# A helical minibinder against a Salvia C2 domain protein

The target was a C2 domain-containing protein from Salvia, possibly a single domain of a longer chain.

Target sequence: MESYNKPKYSSHAPATGFGDATGFDLTLVSVNNLQCQRRFSSNIKVYAKVQLDGGNVRETGRYLAVGLNSTLNSTVHYPITNDTRGNLLVRLYYERTLGHTSIGEVTIDVTKLFEGWRDSRQNTKTFPLPKGELNITYRFALAQAGN

Starting binder, 94 residues: SQEIAYLREDLAESQQKVQAAQRAASGPESAFRNALMSAEGEGQDLQENLRKYRQAGQGSEQDRAEYREIQRQSRQLEQQRQQLRAEYERRYHQ

The two are predicted to dock like this:
């Protein structure tokens, strides 16, 4: 009995938006042009929390700000499966003595990154923050070797 | 104190995010989802900072009274976030 009225194409998640990608690497390169007042004393450390599709929160290390900038160079890898929607949340923080203070956040649609992705070596994006900007690079791993 | 001032800023940010999600609730699904995710994330940040302040066990009587008020308002915002999450799931079955 054909209960689904669909060919075997329905066994693929047709709305993945990721083609043959099997993985996604996000590199948080830097936070730049921070417009912070007295909260930026010397020894301010910056870090990020990253979360894909409401999943586990992953944290970067802590990186001293130099002037108005902090270089993170932190890479997070996510497998891409049929359940991946691509709703990526990146939140940036300063450490406080007790707790942390938000610098801002970016919501990234990873499917849009994939649409613009090229197997060239310069997949970069800059995102505004309330008082600065976030610079990332990204890449996708395809099912075939060589990418 | 300075720590209470930070917590008040955290509360104000959380309130802003809830209000933005309330406004986004009448718009497209993606705008509502993104604003709600942002409000929920900021709410978690506020709860973490409140917990750390309480665990440190410091503050004048005035600071402790302000902490309790911030905590009370934080619970009201959490209820609002839960209502928004329920509304989102009812509309979109998530």
């Amino acid at each position: 009995m054909e209960s689904y009225n669909k060919p075997k194409y329905s066994s693929h998640a047709p709305a993945t938006g990721f083609g043959d990608a099997t993985g996604f690497d996000l590199t948080l390169v830097s936070v730049n042009n921070l417009q912070c007042q007295r909260r930026f004393s010397s020894n301010i450390k910056v870090y990020a929390k990253v979360q894909l599709d409401g999943g586990n929160v992953r944290e970067t290390g802590r990186y001293l700000a130099v002037g108005l900038n902090s270089t993170l160079n932190s890479t997070v890898h996510y497998p891409i499966t049929n359940d991946t929607r691509g709703n990526l949340l990146v939140r940036l923080y300063y450490e406080r003595t007790l707790g942390h203070t938000s610098i801002g956040e970016v919501t990234i649609d990873v499917t849009k990154l994939f649409e613009g992705w090229r197997d060239s070596r310069q997949n970069t994006k800059t995102f505004p923050l309330p008082k600065g900007e976030l610079n990332i690079t990204y890449r996708f791993a395809l099912a075939q070797a060589g990418n | 104190s300075q720590e209470i001032a930070y917590l008040r800023e955290d509360l104000a940010e959380s309130q802003q995010k809830v209000q933005a999600a309330q406004r986004a609730a009448s718009g497209p699904e993606s705008a509502f989802r993104n604003a709600l995710m942002s409000a929920e994330g900021e709410g978690q940040d506020l709860q973490e900072n409140l917990r750390k302040y309480r665990q440190a066990g410091q503050g004048s009587e005035q600071d402790r009274a302000e902490y309790r008020e911030i905590q009370r308002q934080s619970r009201q915002l959490e209820q609002q976030r839960q209502q928004l999450r329920a509304e989102y799931e009812r509309r979109y079955h998530q």

The site lay across several target strands, where Leu89 sat among polar and charged residues including Lys49, Gln51, Asn87, Arg91 and Glu105. A loop from Arg96 to Gly99 bordered it. The binder faced the site with two helices. The structures and outcomes described here are a model's predictions, plausible but never measured.

## Helix 2 and the target strands

Round 1 combined K17Y, G41A and H93G. In the binder, Lys17 on helix 1 had formed a salt bridge with target Glu105, Gly41 on helix 2 had a backbone hydrogen bond to target Arg91, and His93 in the tail had no lasting contact. The variant ranked better and became the parent sequence. Tyr17 hydrogen-bonded to Glu105 and Ala41 rested against Arg91, while the binder shifted and its Asp10 lost a salt bridge to target Arg96. The added methyl at position 41 may have improved packing, but no single mutation could be credited.

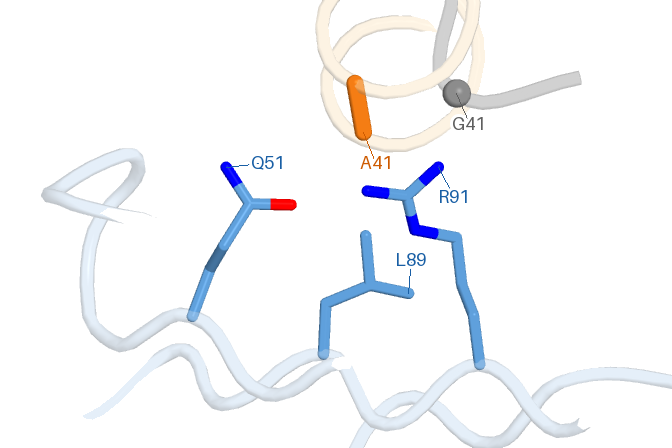
G41A near target Gln51, Leu89 and Arg91, with the old side chain in gray, the new one in orange and target residues in blue. In every panel, a dashed line is a polar contact in that particular model; a bond that most other predictions lack is treated as absent in the text.

Round 2 tried R33Q on helix 2, where the arginine had hydrogen-bonded to target Asn87. Predicted affinity decreased sharply, and the binder could no longer be placed reliably. Glutamine is shorter and uncharged, so arginine's reach or charge may have helped hold this end of the helix.

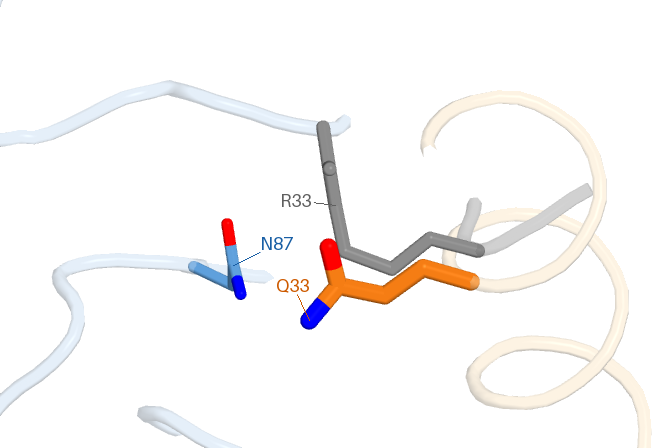
R33Q beside target Asn87.

Round 3 made Y6Q, M37R and E42Q. Binder Tyr6 had lain against target Leu98 and Gly99, Met37 had covered target Asn87, Leu89 and Thr107, and Glu42 had formed a salt bridge with target Arg91. The combination ranked far worse than the parent sequence. No dependable binding geometry emerged. Giving up two packing side chains and a charge pair at once could explain this, though their shares were unknown.

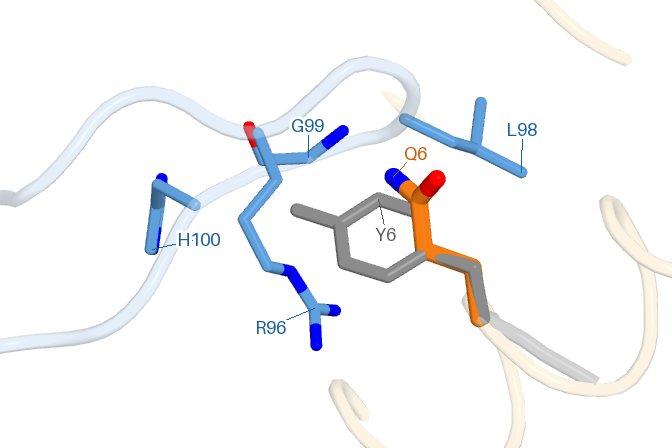
Y6Q, with the variant overlaid on the parent's pose, near target Arg96, Leu98, Gly99 and His100.

In round 4, N34Q, M37R and A41F changed three helix 2 residues that had touched, respectively, target Thr107, the patch around Leu89, and Arg91. This variant was expected to be a much weaker binder. Its position on the target was uncertain. A charge over Leu89 or a rigid ring at position 41 might each have fitted poorly.

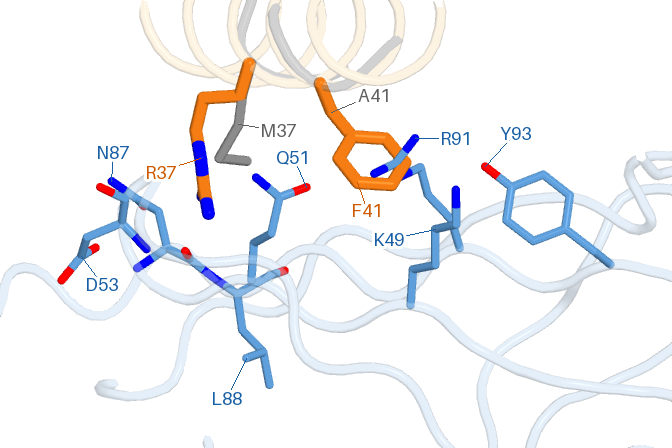
M37R and A41F, overlaid on the parent's pose, with target Lys49, Gln51, Asp53, Asn87, Leu88, Arg91 and Tyr93.

Round 5 introduced N34L, M37N and E42V, replacing the binder's contacts with target Thr107, the Leu89 patch and the charge of Arg91. The set was predicted to be highly damaging. In a shifted pose, Leu34 lay against target Asn87 and Thr107, but Asn37 only grazed target Gly54, and Val42 scarcely reached Arg91. Any packing gained at position 34 apparently failed to replace the methionine's coverage and the salt bridge.

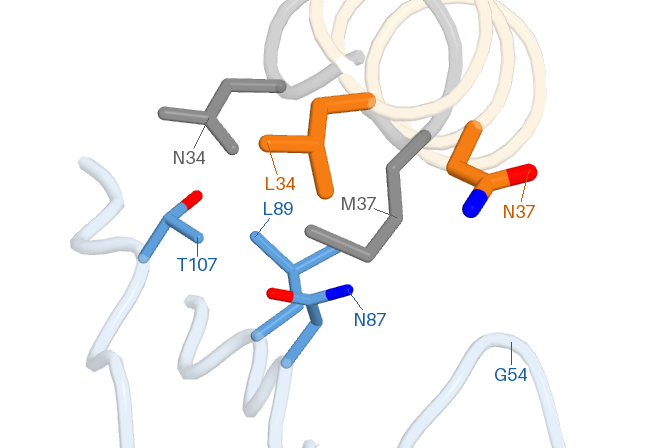
M37N and N34L with target Gly54, Asn87, Leu89 and Thr107.

Round 6 brought together A41G, E42Q and G93Q. Binder Ala41 and Glu42 had both engaged target Arg91, whereas Gly93 had no regular partner. The result ranked far worse. Gly41 recovered its backbone hydrogen bond to Arg91, but Gln42 only brushed that arginine, as Gln93 did target Arg85. Removing both a methyl group and a negative charge beside Arg91 was the likeliest cause.

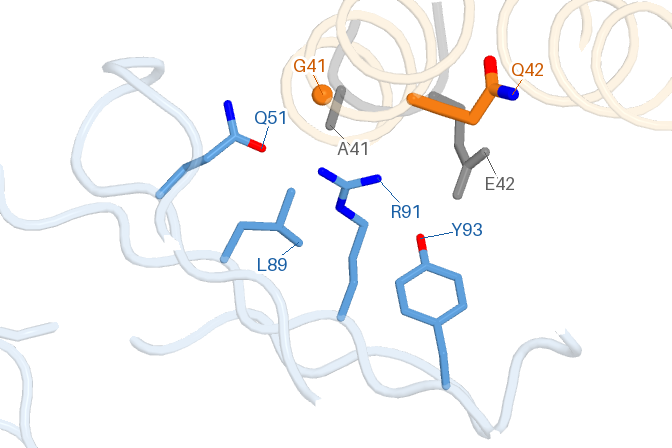
A41G and E42Q near target Gln51, Leu89, Arg91 and Tyr93.

## The tail and the edge of helix 1

Round 7 tested Q94L at the binder's C-terminus, where glutamine had hydrogen-bonded to target Arg85. Predicted affinity decreased. Leu94 made only a glancing contact with target His12. A leucine side chain cannot form hydrogen bonds, and it seemingly found little to pack against in exchange.

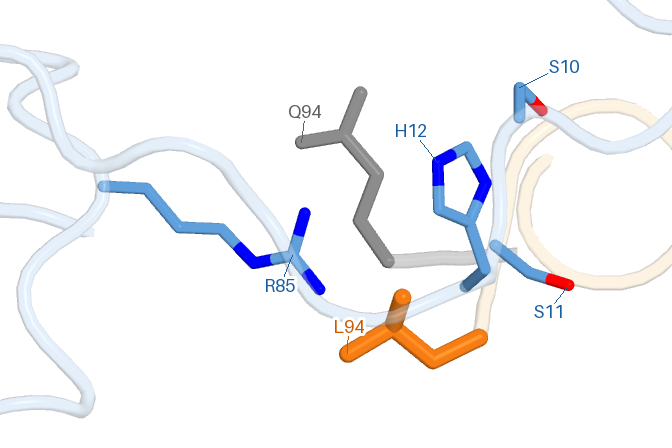
Q94L, with the parent binder overlaid on the new pose, near target Ser10, Ser11, His12 and Arg85.

The mutation in round 8 was E13V, at a helix 1 glutamate that had lightly touched target Ser102. It was predicted to be tolerated, ranking about level with the parent sequence, and was not kept. Val13 had no persistent contact, which suggested that little depended on this position in that pose.

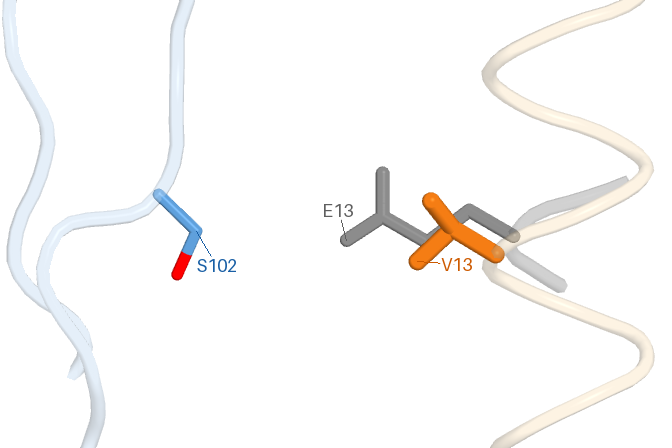
E13V beside target Ser102.

## The central strands and their surroundings

Round 9 made A41M, where the binder's alanine had touched only target Arg91. The variant ranked far better and became the new parent sequence. Met41 reached across target Lys49, Gln51, Val57, Leu89 and Arg91. Its flexible, nonpolar chain probably suited a surface made of two hydrophobic residues and the carbon-rich stems of three polar ones.

The binder also shifted. Its Asp10 regained the salt bridge to target Arg96, and its Glu13 formed one with Arg91. Binder Tyr6 moved from target Leu98 and Gly99 onto Arg96, and binder Gln44 gave up a hydrogen bond to Gln51.

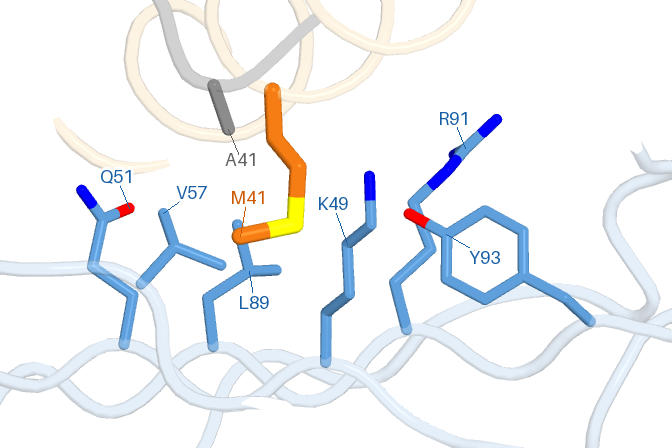
A41M among target Lys49, Gln51, Val57, Leu89, Arg91 and Tyr93.

Round 10 tried A31Q at a helix 2 alanine with no stable target contact. Predicted affinity was essentially unchanged, and the mutation was not carried forward. Gln31 also stayed clear of the target, presumably the reason it mattered so little, although binder Asn49 stopped touching target Gly99.

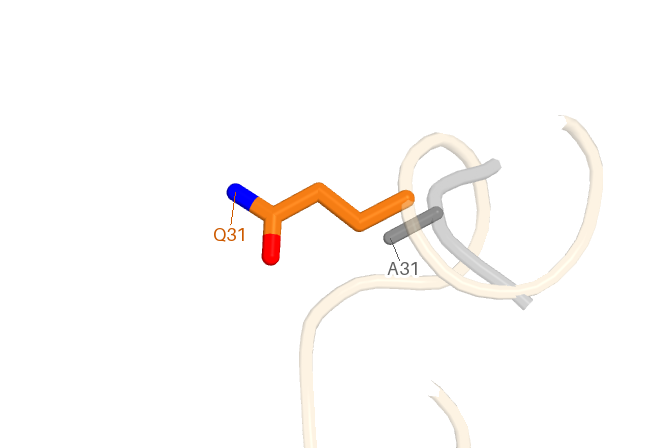
A31Q, with no target residue near enough to draw.

Round 11 combined R33Q, M41L and N49H. Binder Arg33 had engaged target Asn87, Met41 had spanned the patch around target Val57, and Asn49 had touched target Gly99 while hydrogen-bonding to the backbone of His100. The variant ranked worse than the parent sequence. Gln33 kept the hydrogen bond to Asn87 without the packing, Leu41 no longer reached target Lys49 or Gln51, and His49 bonded to the backbone of target Leu98 instead. The salt bridge from binder Asp10 was also lost. Several modest losses may have added up, though Gln33 was compatible with a defined pose here.

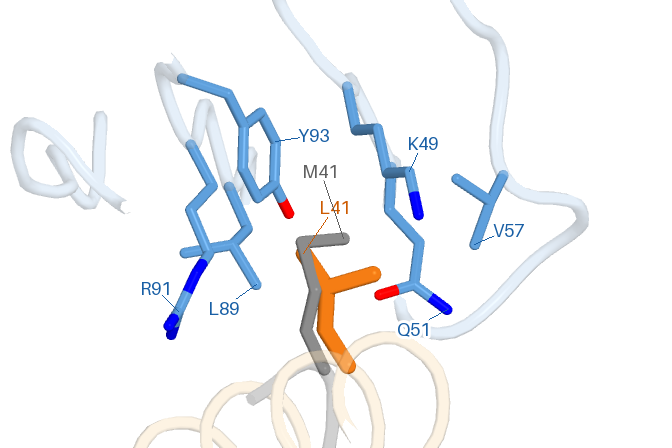
M41L with target Lys49, Gln51, Val57, Leu89, Arg91 and Tyr93.

In round 12 the mutations were S30N, M37R and Q58I. Binder Ser30 had no consistent partner, Met37 had rested on target Asn87 and Leu89, and the loop residue Gln58 had skimmed target Leu98. A much weaker binder was predicted. Ile58 settled against Leu98 and Asn30 remained free, but Arg37 left the Leu89 patch and only grazed target Glu105. The pose moved, breaking polar bonds made by binder Glu13, Tyr17 and Arg33. Losing Met37 was the likeliest cause, although it was never changed alone.

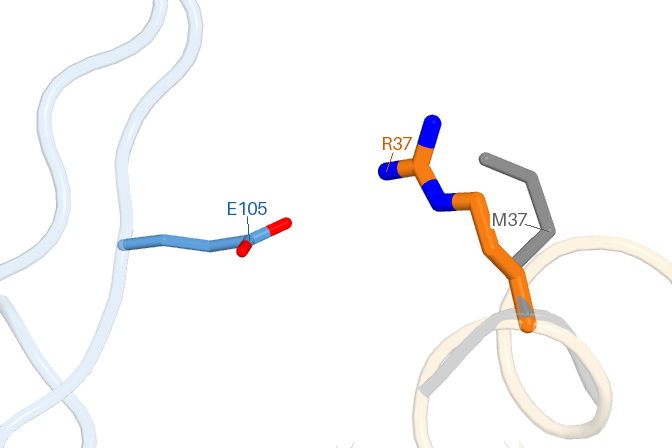
M37R near target Glu105, with the parent binder overlaid on the new pose.

Round 13 tested M41F, replacing the methionine that had contacted target Lys49, Gln51, Val57, Leu89 and Arg91. It ranked far worse. Phe41 touched the same residues, yet binder Arg33 lost target Asn87 and binder Asn34 lost target Thr107. The bulky, rigid ring may have kept the neighboring turns of helix 2 from seating, so shape appeared to matter as well as hydrophobicity.

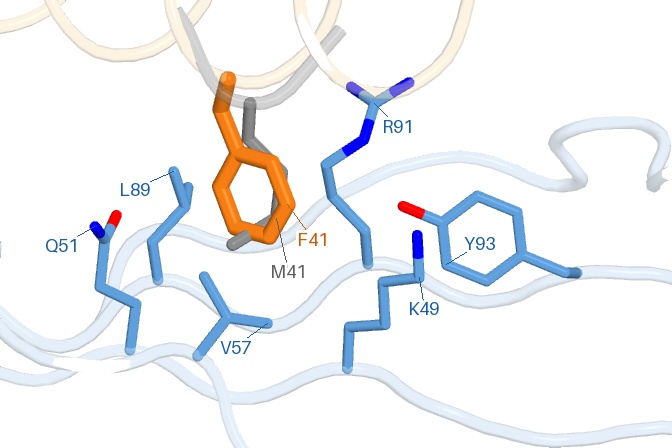
M41F among target Lys49, Gln51, Val57, Leu89, Arg91 and Tyr93.

## Polar contacts around target His100 and Glu105

Round 14 made N49V, where the binder's asparagine had lain against target Gly99 and hydrogen-bonded to the backbone of target His100. The mutation was predicted to be severely damaging. Val49 still touched His100, but its side chain had no polar group to offer the backbone, which probably accounted for the drop.

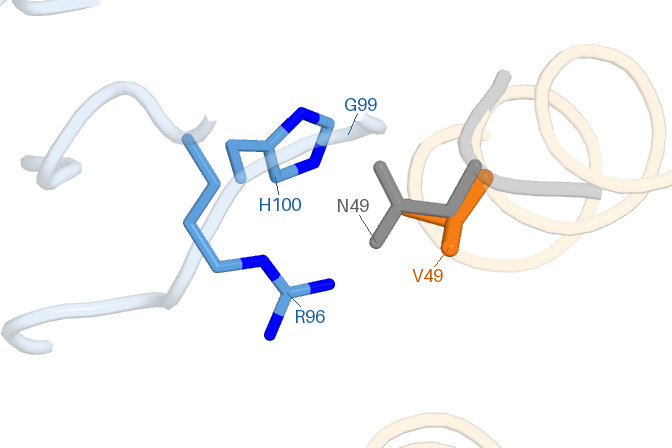
N49V near target Arg96, Gly99 and His100.

Round 15 introduced Y17D on helix 1. In the parent sequence, this tyrosine had hydrogen-bonded to target Arg91 and leaned on target Glu105. Predicted affinity decreased greatly. Asp17 made no lasting contact, and binder Met37 slipped off target Asn87. Aspartate was probably too short to bridge the gap, and Glu105 may have repelled it.

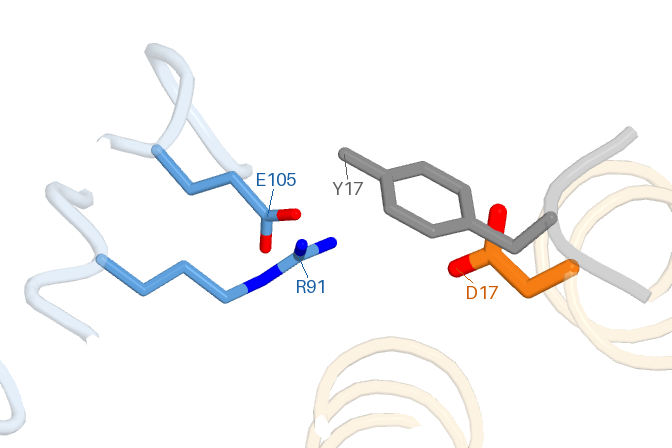
Y17D with target Arg91 and Glu105.

## The whole interface

The best design came from round 9 and carried K17Y, G41M and H93G relative to the start. It ranked far better than the starting binder, and its interface was predicted with confidence.

Final sequence: SQEIAYLREDLAESQQYVQAAQRAASGPESAFRNALMSAEMEGQDLQENLRKYRQAGQGSEQDRAEYREIQRQSRQLEQQRQQLRAEYERRYGQ

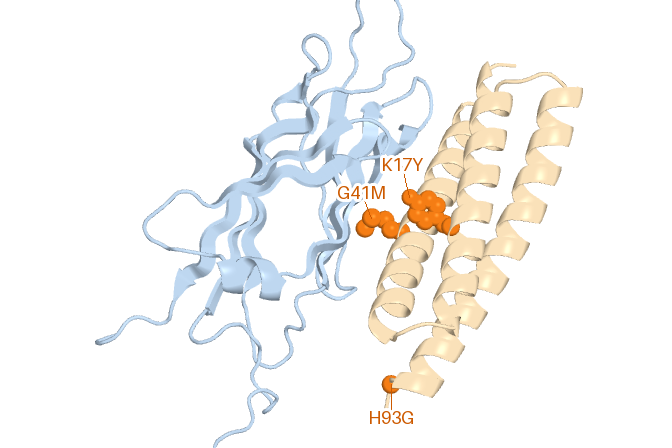
The final complex, with the target in pale blue, the binder in pale orange and side chains that differ from the start as orange spheres.

The predictions favored flexible, nonpolar side chains on helix 2 over target Leu89 and its neighbors. Methionine at binder position 41 had the clearest support, outranking both alanine and phenylalanine in direct comparisons. Methionine also seemed preferred at 37, since every variant with arginine or asparagine there ranked far worse, always alongside other mutations.

Around this core, the predictions favored binder side chains able to reach polar partners: Arg33 for target Asn87, Asn49 for the backbone of target His100, Tyr17 for target Arg91 and Glu105, and glutamine over leucine at 94. Glu42 beside target Arg91 had support only from combined mutations. Binder Asp10, Asp45 and Glu48 formed modelled salt bridges with the target's basic residues but were never varied. Position 31 tolerated glutamine, whereas position 13 was tested only before it gained its salt bridge. The changes to avoid were a rigid ring at 41, a charged or polar residue at 37, a short acid at 17, glutamine at 33 and a nonpolar residue at 49.